The target is an antibiotic biosynthesis monooxygenase from Nocardiaceae.

Target sequence: MTEILRIDKFHVPEASLPEFLATVGQTHEVLGRLDGLVANDVVRLQEGESHFNVVTVVKWRDRHAHDAAGRVMADRARATGFDRTAFWDRLGVEADLGIYTA

The starting design is a 68-residue minibinder: SKKLFDPDATPKETIVVSLAINLAKYLRENRGMDGEEIRKQLLEFLKRRGYEDLRVDVDAVVDYVMAQ

Here is the predicted structure of the unmutated complex.
């Protein structure tokens, strides 16, 4: 089984950081309780000239665990009426999403 | 007495209380806000997200976070 690494990079305006990090933090708290999670980090740019000031990293044991987590998160979004694209647009967030394997 | 979680809360309300707690913690720890400032920010957050009609006890959230 091949581990799956989801690495999402965000440019988050300063005024938007509190709401963005609260929302992403809750997402990662939920992910941290799911079966097959290997590693889970939300990190802030400290040094360098990267455009992206927030990066999230989630490693899953395999594709099945990754896909199951996606269903959990989709169900939570429906329950709250959460639209991720509208959320990013409202906050002025740019996102570079990626799924990686070694 | 304020309740952080209402035993009759819907799943949506429970999720939104958890979001409010995360925002309040961030504002206290990273912006240095006091309880009154945080309360104001939580009310604006609920408005921005369309959660105004939910049974979210903002005062209970602030009290919980400031006691941590």
């Amino acid at each position: 089984m091949t581990e799956i690494l989801r690495i999402d990079k965000f440019h988050v305006p300063e005024a938007s950081l509190p709401e963005f990090l609260a929302t992403v933090g809750q997402t990662h708290e939920v992910l941290g309780r799911l079966d097959g999670l290997v590693a889970n980090d939300v990190v802030r740019l400290q040094e360098g000239e990267s455009h992206f000031n927030v990066v999230t990293v989630v490693k899953w044991r395999d594709r099945h665990a990754h896909d199951a987590a996606g269903r959990v998160m989709a169900d939570r979004a429906r329950a709250t009426g959460f639209d991720r694209t509208a959320f990013w647009d409202r906050l002025g967030v740019e996102a570079d999403l990626g799924i990686y394997t070694a | 007495s304020k309740k952080l979680f209402d035993p009759d809360a819907t799943p949506k309300e429970t999720i939104v209380v958890s979001l409010a707690i995360n925002l309040a913690k961030y504002l206290r720890e990273n912006r240095g806000m006091d309880g009154e400032e945080i309360r104001k920010q939580l009310l604006e957050f609920l408005k921005r997200r369309g959660y105004e009609d939910l049974r979210v006890d903002v005062d209970a959230v602030v009290d919980y976070v400031m006691a941590q």

The site is mostly helical, spanning target residues Glu14 to Glu29 and Arg76 to Arg90, with Arg44 on a strand. The binder meets it with two helices. All structures and outcomes are computed rather than measured, so each verdict on binding is a prediction from a modelled interface.

## Variant 1: Ser18 and Tyr51

Changing Ser18 to Thr and Tyr51 to Gln is predicted to leave a weaker binder. Originally, Ser18 on the first helix grazes target Gln26, and Tyr51 in a loop grazes target Thr80. The variant cannot be placed reliably, and these light contacts do not explain the loss.

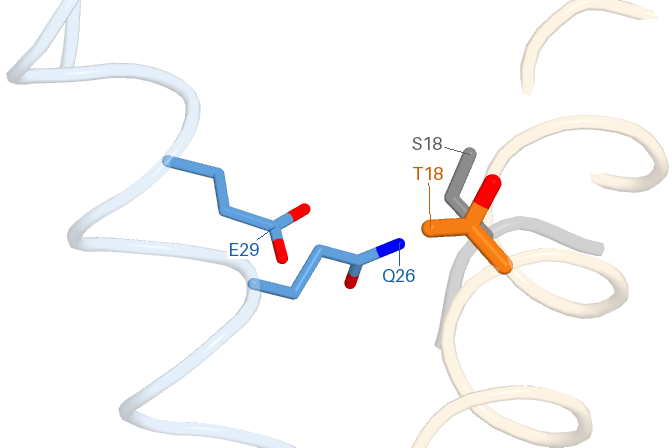
Ser18 to Thr is shown near target Gln26 and Glu29, with the old side chain gray, the new one orange and target residues blue. Throughout, dashed lines are the polar contacts of just the one model drawn; the text counts only contacts that most of the models share.

## Variant 2: Asn22

Asn22 to Val, in the first helix, is expected to disfavor binding. Asn22 rests against target Ala22 and hydrogen-bonds to its backbone. Valine's side chain cannot make that bond, which may explain why no dependable pose emerges.

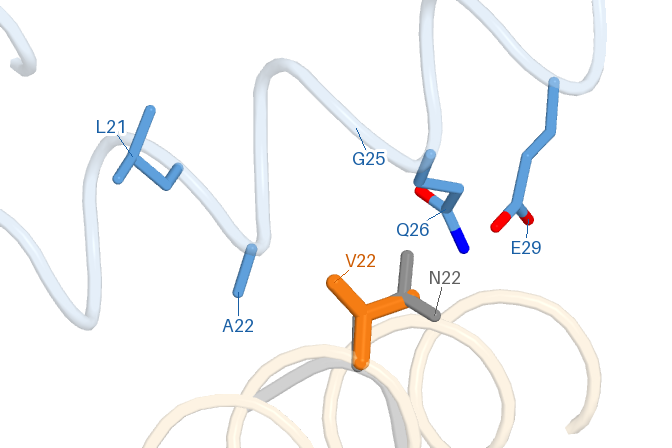
Asn22 to Val is overlaid on the earlier pose near target Ala22, Gln26 and Glu29.

## Variant 3: Ile15 and Leu19

With Ile15 changed to Ser and Leu19 to Tyr, predicted binding is reduced. On the first helix, Ile15 contacts target Arg76 and Thr80 and makes a backbone hydrogen bond to Gln26, while Leu19 lies against target Thr23 and Gln26. The variant's placement is uncertain. Lost nonpolar surface at 15 or crowding at 19 could be responsible.

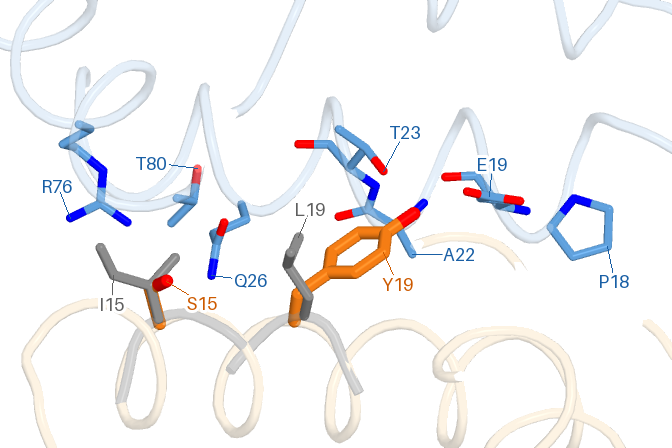
Ile15 to Ser and Leu19 to Tyr are overlaid on the earlier pose near target Thr23, Gln26, Arg76 and Thr80.

## Variant 4: Leu19

Computed affinity after Leu19 to Ile stands far above that of the running best, until now the starting design. Isoleucine keeps target Thr23 and Gln26 and adds Ala22, suggesting that branching nearer the backbone fits this helix face better. Binder Asn22 gains a hydrogen bond to target Glu29, although Ile15 loses its bond to target Gln26 and its contact with Thr80, and binder Arg49 leaves target Phe82. The change is carried forward.

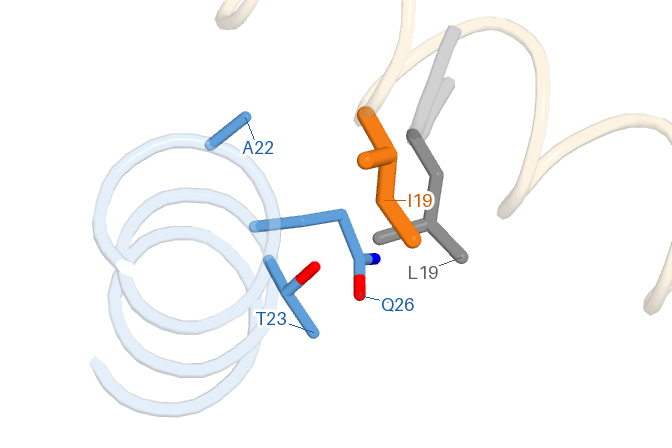
Leu19 to Ile is shown with target Ala22, Thr23 and Gln26.

## Variant 5: Ser18 and Arg31

With Ser18 to Leu and Arg31 to Lys, the modelled interaction suffers greatly. Leu18 makes fuller contact with target Gln26, but Lys31, further along the first helix, loses arginine's salt bridge to target Glu14, perhaps through shorter reach. Binder Asn22 also loses its bond to target Glu29. Either change could be responsible.

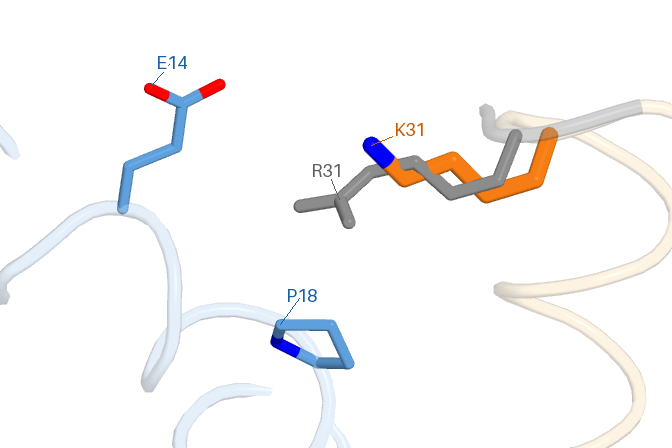
Arg31 to Lys is shown with target Glu14 and Pro18.

## Variant 6: Ile15 and Asn30

The predicted effect of Ile15 to Phe with Asn30 to Glu is favorable. Where Ile15 met only target Arg76, the larger ring also reaches Gln26, Thr80 and Phe82. On the same helix, Glu30 turns a glancing contact with target Arg44 into a salt bridge. Nearby packing shifts, with binder Pro11 meeting target Ala79 and binder Ser18 replacing Ile19 against target Gln26. Either change may supply the gain, and both are kept.

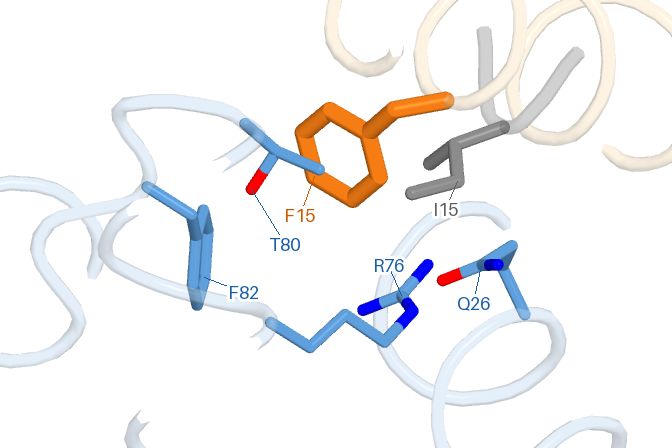
Ile15 to Phe is shown with target Gln26, Arg76, Thr80 and Phe82.

## Variant 7: Lys12

Changing Lys12 to Gln is predicted to leave about as good a binder. Both side chains reach from the first helix to target Thr80, a contact that seems not to need a positive charge. The running best stands.

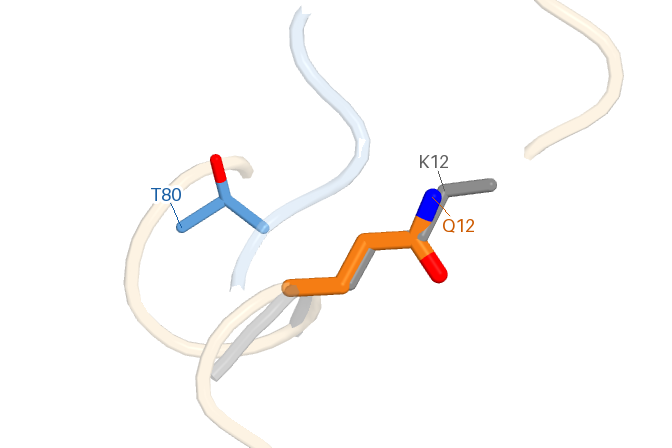
Lys12 to Gln is shown with target Thr80.

## Variant 8: Tyr26

Tyr26 to Ile, in the first helix, strongly disfavors binding in the model. Tyrosine lies against target Pro18 and Leu21, whereas the variant docks differently, with Ile26 against target Arg84, Thr85 and Trp88. The broad ring probably helps anchor the original pose on a nonpolar patch.

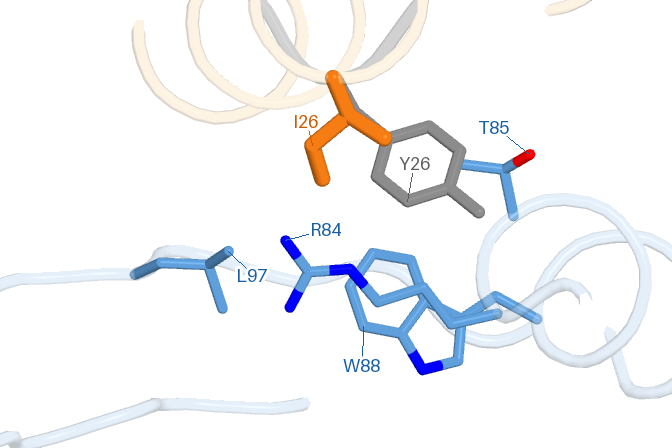
Tyr26 to Ile is shown near target Arg84, Thr85 and Trp88, with the old binder overlaid on the new pose.

## Variant 9: Asn22

Following Asn22 to Ser, predicted binding is sharply reduced. Serine still touches target Ala22 but loses the hydrogen bonds to its backbone and to target Glu29, probably because it is too short. Binder Phe15 also leaves target Gln26, and a salt bridge gained between binder Arg31 and target Glu14 does not compensate.

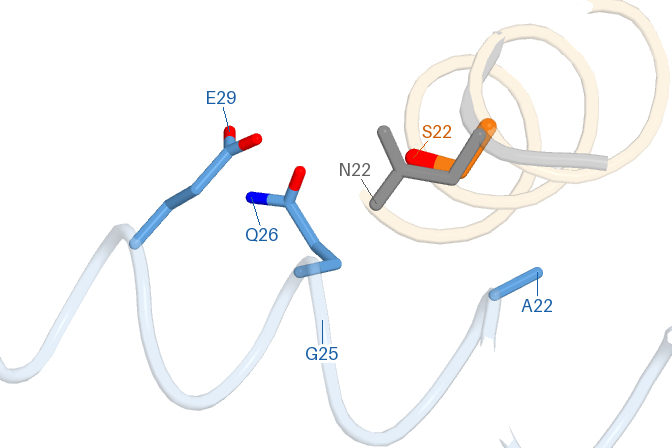
Asn22 to Ser is shown with target Ala22, Gly25, Gln26 and Glu29.

## Variant 10: Arg48 and Arg49

Computed affinity after Arg48 to Glu and Arg49 to Lys stands far below that of the running best. Both arginines, on the second helix, form salt bridges with target Glu19. Lys49 preserves its predecessor's contacts, while Glu48 makes no lasting contact. Charge reversal near Glu19 is the likelier cause, though it is not tested alone.

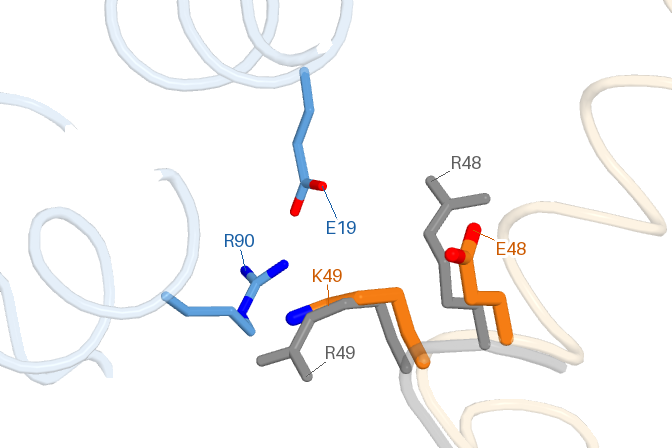
Arg48 to Glu and Arg49 to Lys are shown with target Glu19 and Arg90.

## Variant 11: Leu23

With Leu23 to Lys, the modelled interaction suffers badly. Leucine on the first helix covers target Pro18, and the variant has no reliable pose. Burying a charge against this nonpolar ring is probably costly.

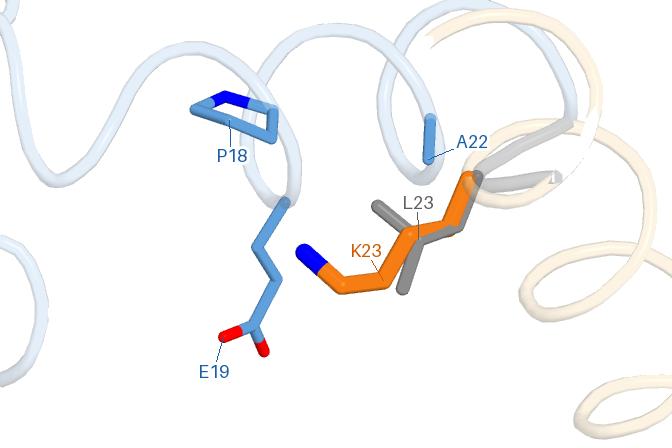
Leu23 to Lys is overlaid on the earlier pose near target Pro18, Glu19 and Ala22.

## Variant 12: Arg49

The predicted effect of Arg49 to Gly is favorable. Arginine pairs with target Glu19 but also presses against the like-charged target Arg90, which glycine only brushes. Relief of that repulsion may outweigh the lost salt bridge, although binder Arg48 now lies near Arg90. Binder Ile19 and Arg31 also regain target Gln26 and Glu14, respectively. This variant becomes the running best.

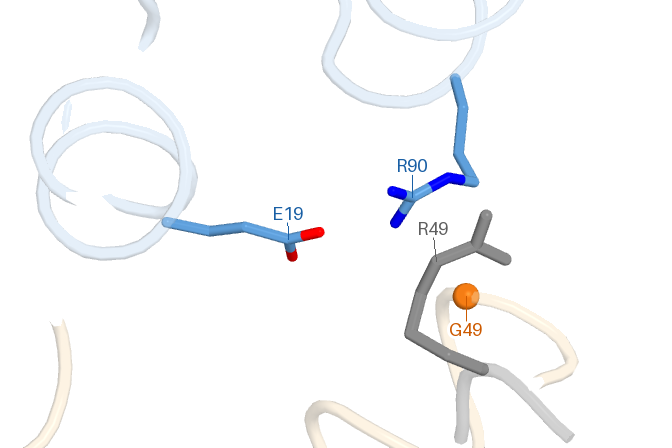
Arg49 to Gly is shown with target Glu19 and Arg90.

## Variant 13: Lys12

Changing Lys12 to Glu is expected to leave binding about as strong. Contact with target Thr80 survives the charge reversal, while binder Arg31 loses its salt bridge to target Glu14 at little apparent cost. The change is not kept.

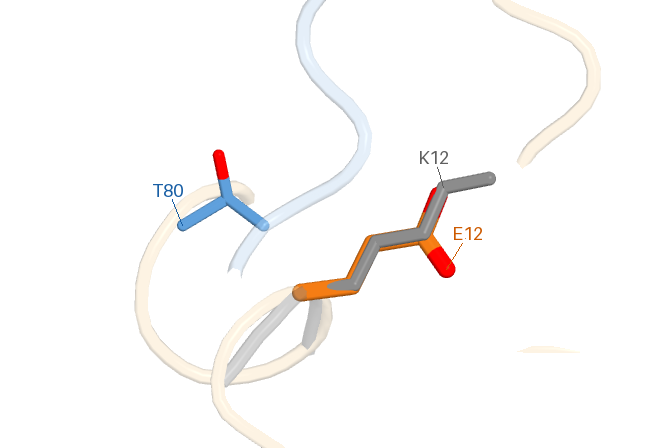
Lys12 to Glu is shown with target Thr80.

## Variant 14: Pro11

Pro11 to Arg, early in the first helix, has a roughly neutral influence on predicted binding. Both residues contact target Ala79. Arginine also brings a like charge near target Arg76, which appears tolerated. Proline is retained.

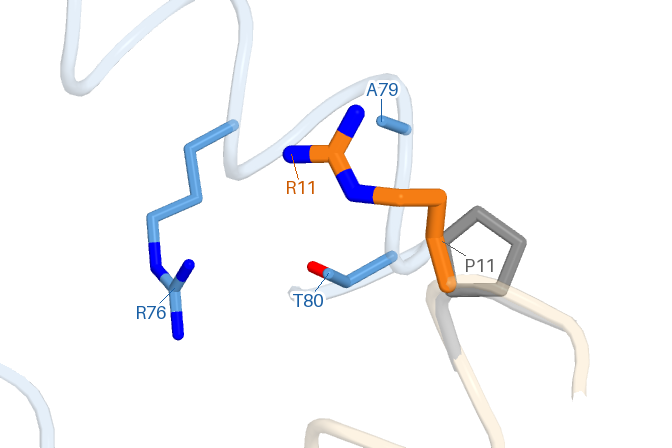
Pro11 to Arg is shown with target Arg76, Ala79 and Thr80.

## Variant 15: Lys12

Following Lys12 to Asn, predicted binding is reduced. Asparagine still meets target Thr80, so the contacts do not explain the drop. It is shorter and less suited to helices than lysine, glutamine or glutamate, which may matter here.

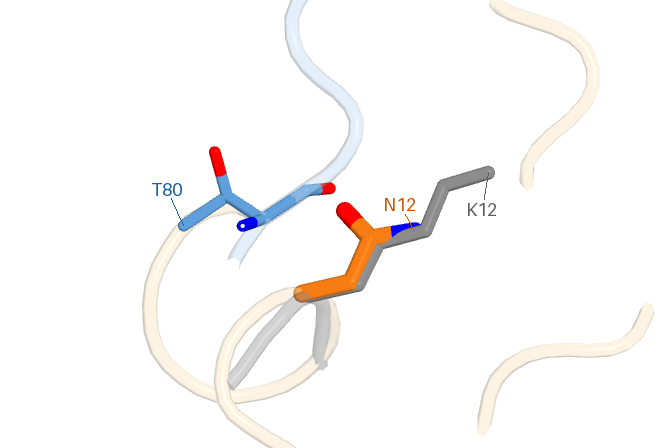
Lys12 to Asn is shown with target Thr80.

## Variant 16: Arg31

Computed affinity after Arg31 to Phe stands about level with that of the running best. The salt bridge to target Glu14 gives way to a faint contact with target Pro18, and binder Glu30 loses its pairing with target Arg44. Neither bridge appears essential here, and the change is not kept.

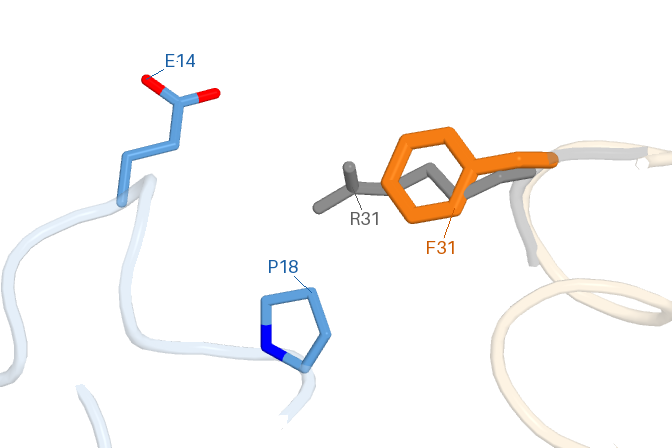
Arg31 to Phe is shown with target Glu14 and Pro18.

## The overall best design

Variant 12 is the overall best: SKKLFDPDATPKETFVVSIAINLAKYLREERGMDGEEIRKQLLEFLKRGGYEDLRVDVDAVVDYVMAQ

It carries Ile15 to Phe, Leu19 to Ile, Asn30 to Glu and Arg49 to Gly. It is predicted to bind far better than the starting design, through a confidently modelled interface.

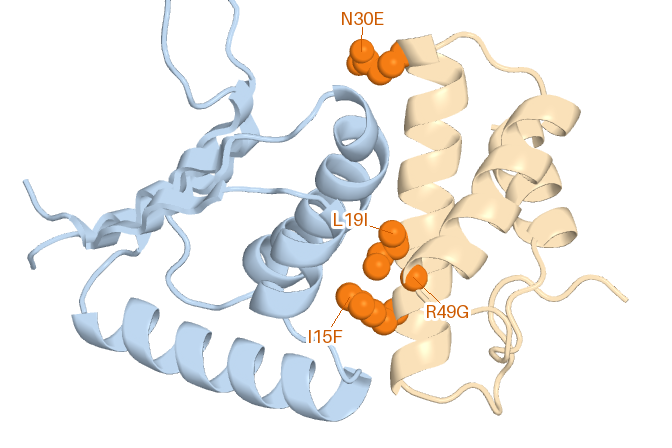
The final complex shows the target in pale blue and the binder in pale orange, with side chains that differ from the start as orange spheres.

## What the target wants

The predictions favor a first helix with a well-fitted nonpolar face. This means isoleucine at binder position 19 against target Ala22, Thr23 and Gln26, leucine at 23 against target Pro18, and an aromatic ring at 26 over target Pro18 and Leu21. Among these, asparagine at 22 supplies hydrogen bonds to the target's Ala22 backbone and Glu29. Binder Phe15, reaching target Arg76, Thr80 and Phe82, is favored jointly with Glu30 opposite target Arg44. On the second helix, the predictions favor arginine at 48 for target Glu19, and glycine over arginine at 49 beside target Arg90.

Binder positions 11, 12 and 31 tolerate some variety. The predictions argue against asparagine at 12, valine or serine at 22, lysine at 23, isoleucine at 26 and, less certainly, an acidic side chain at 48.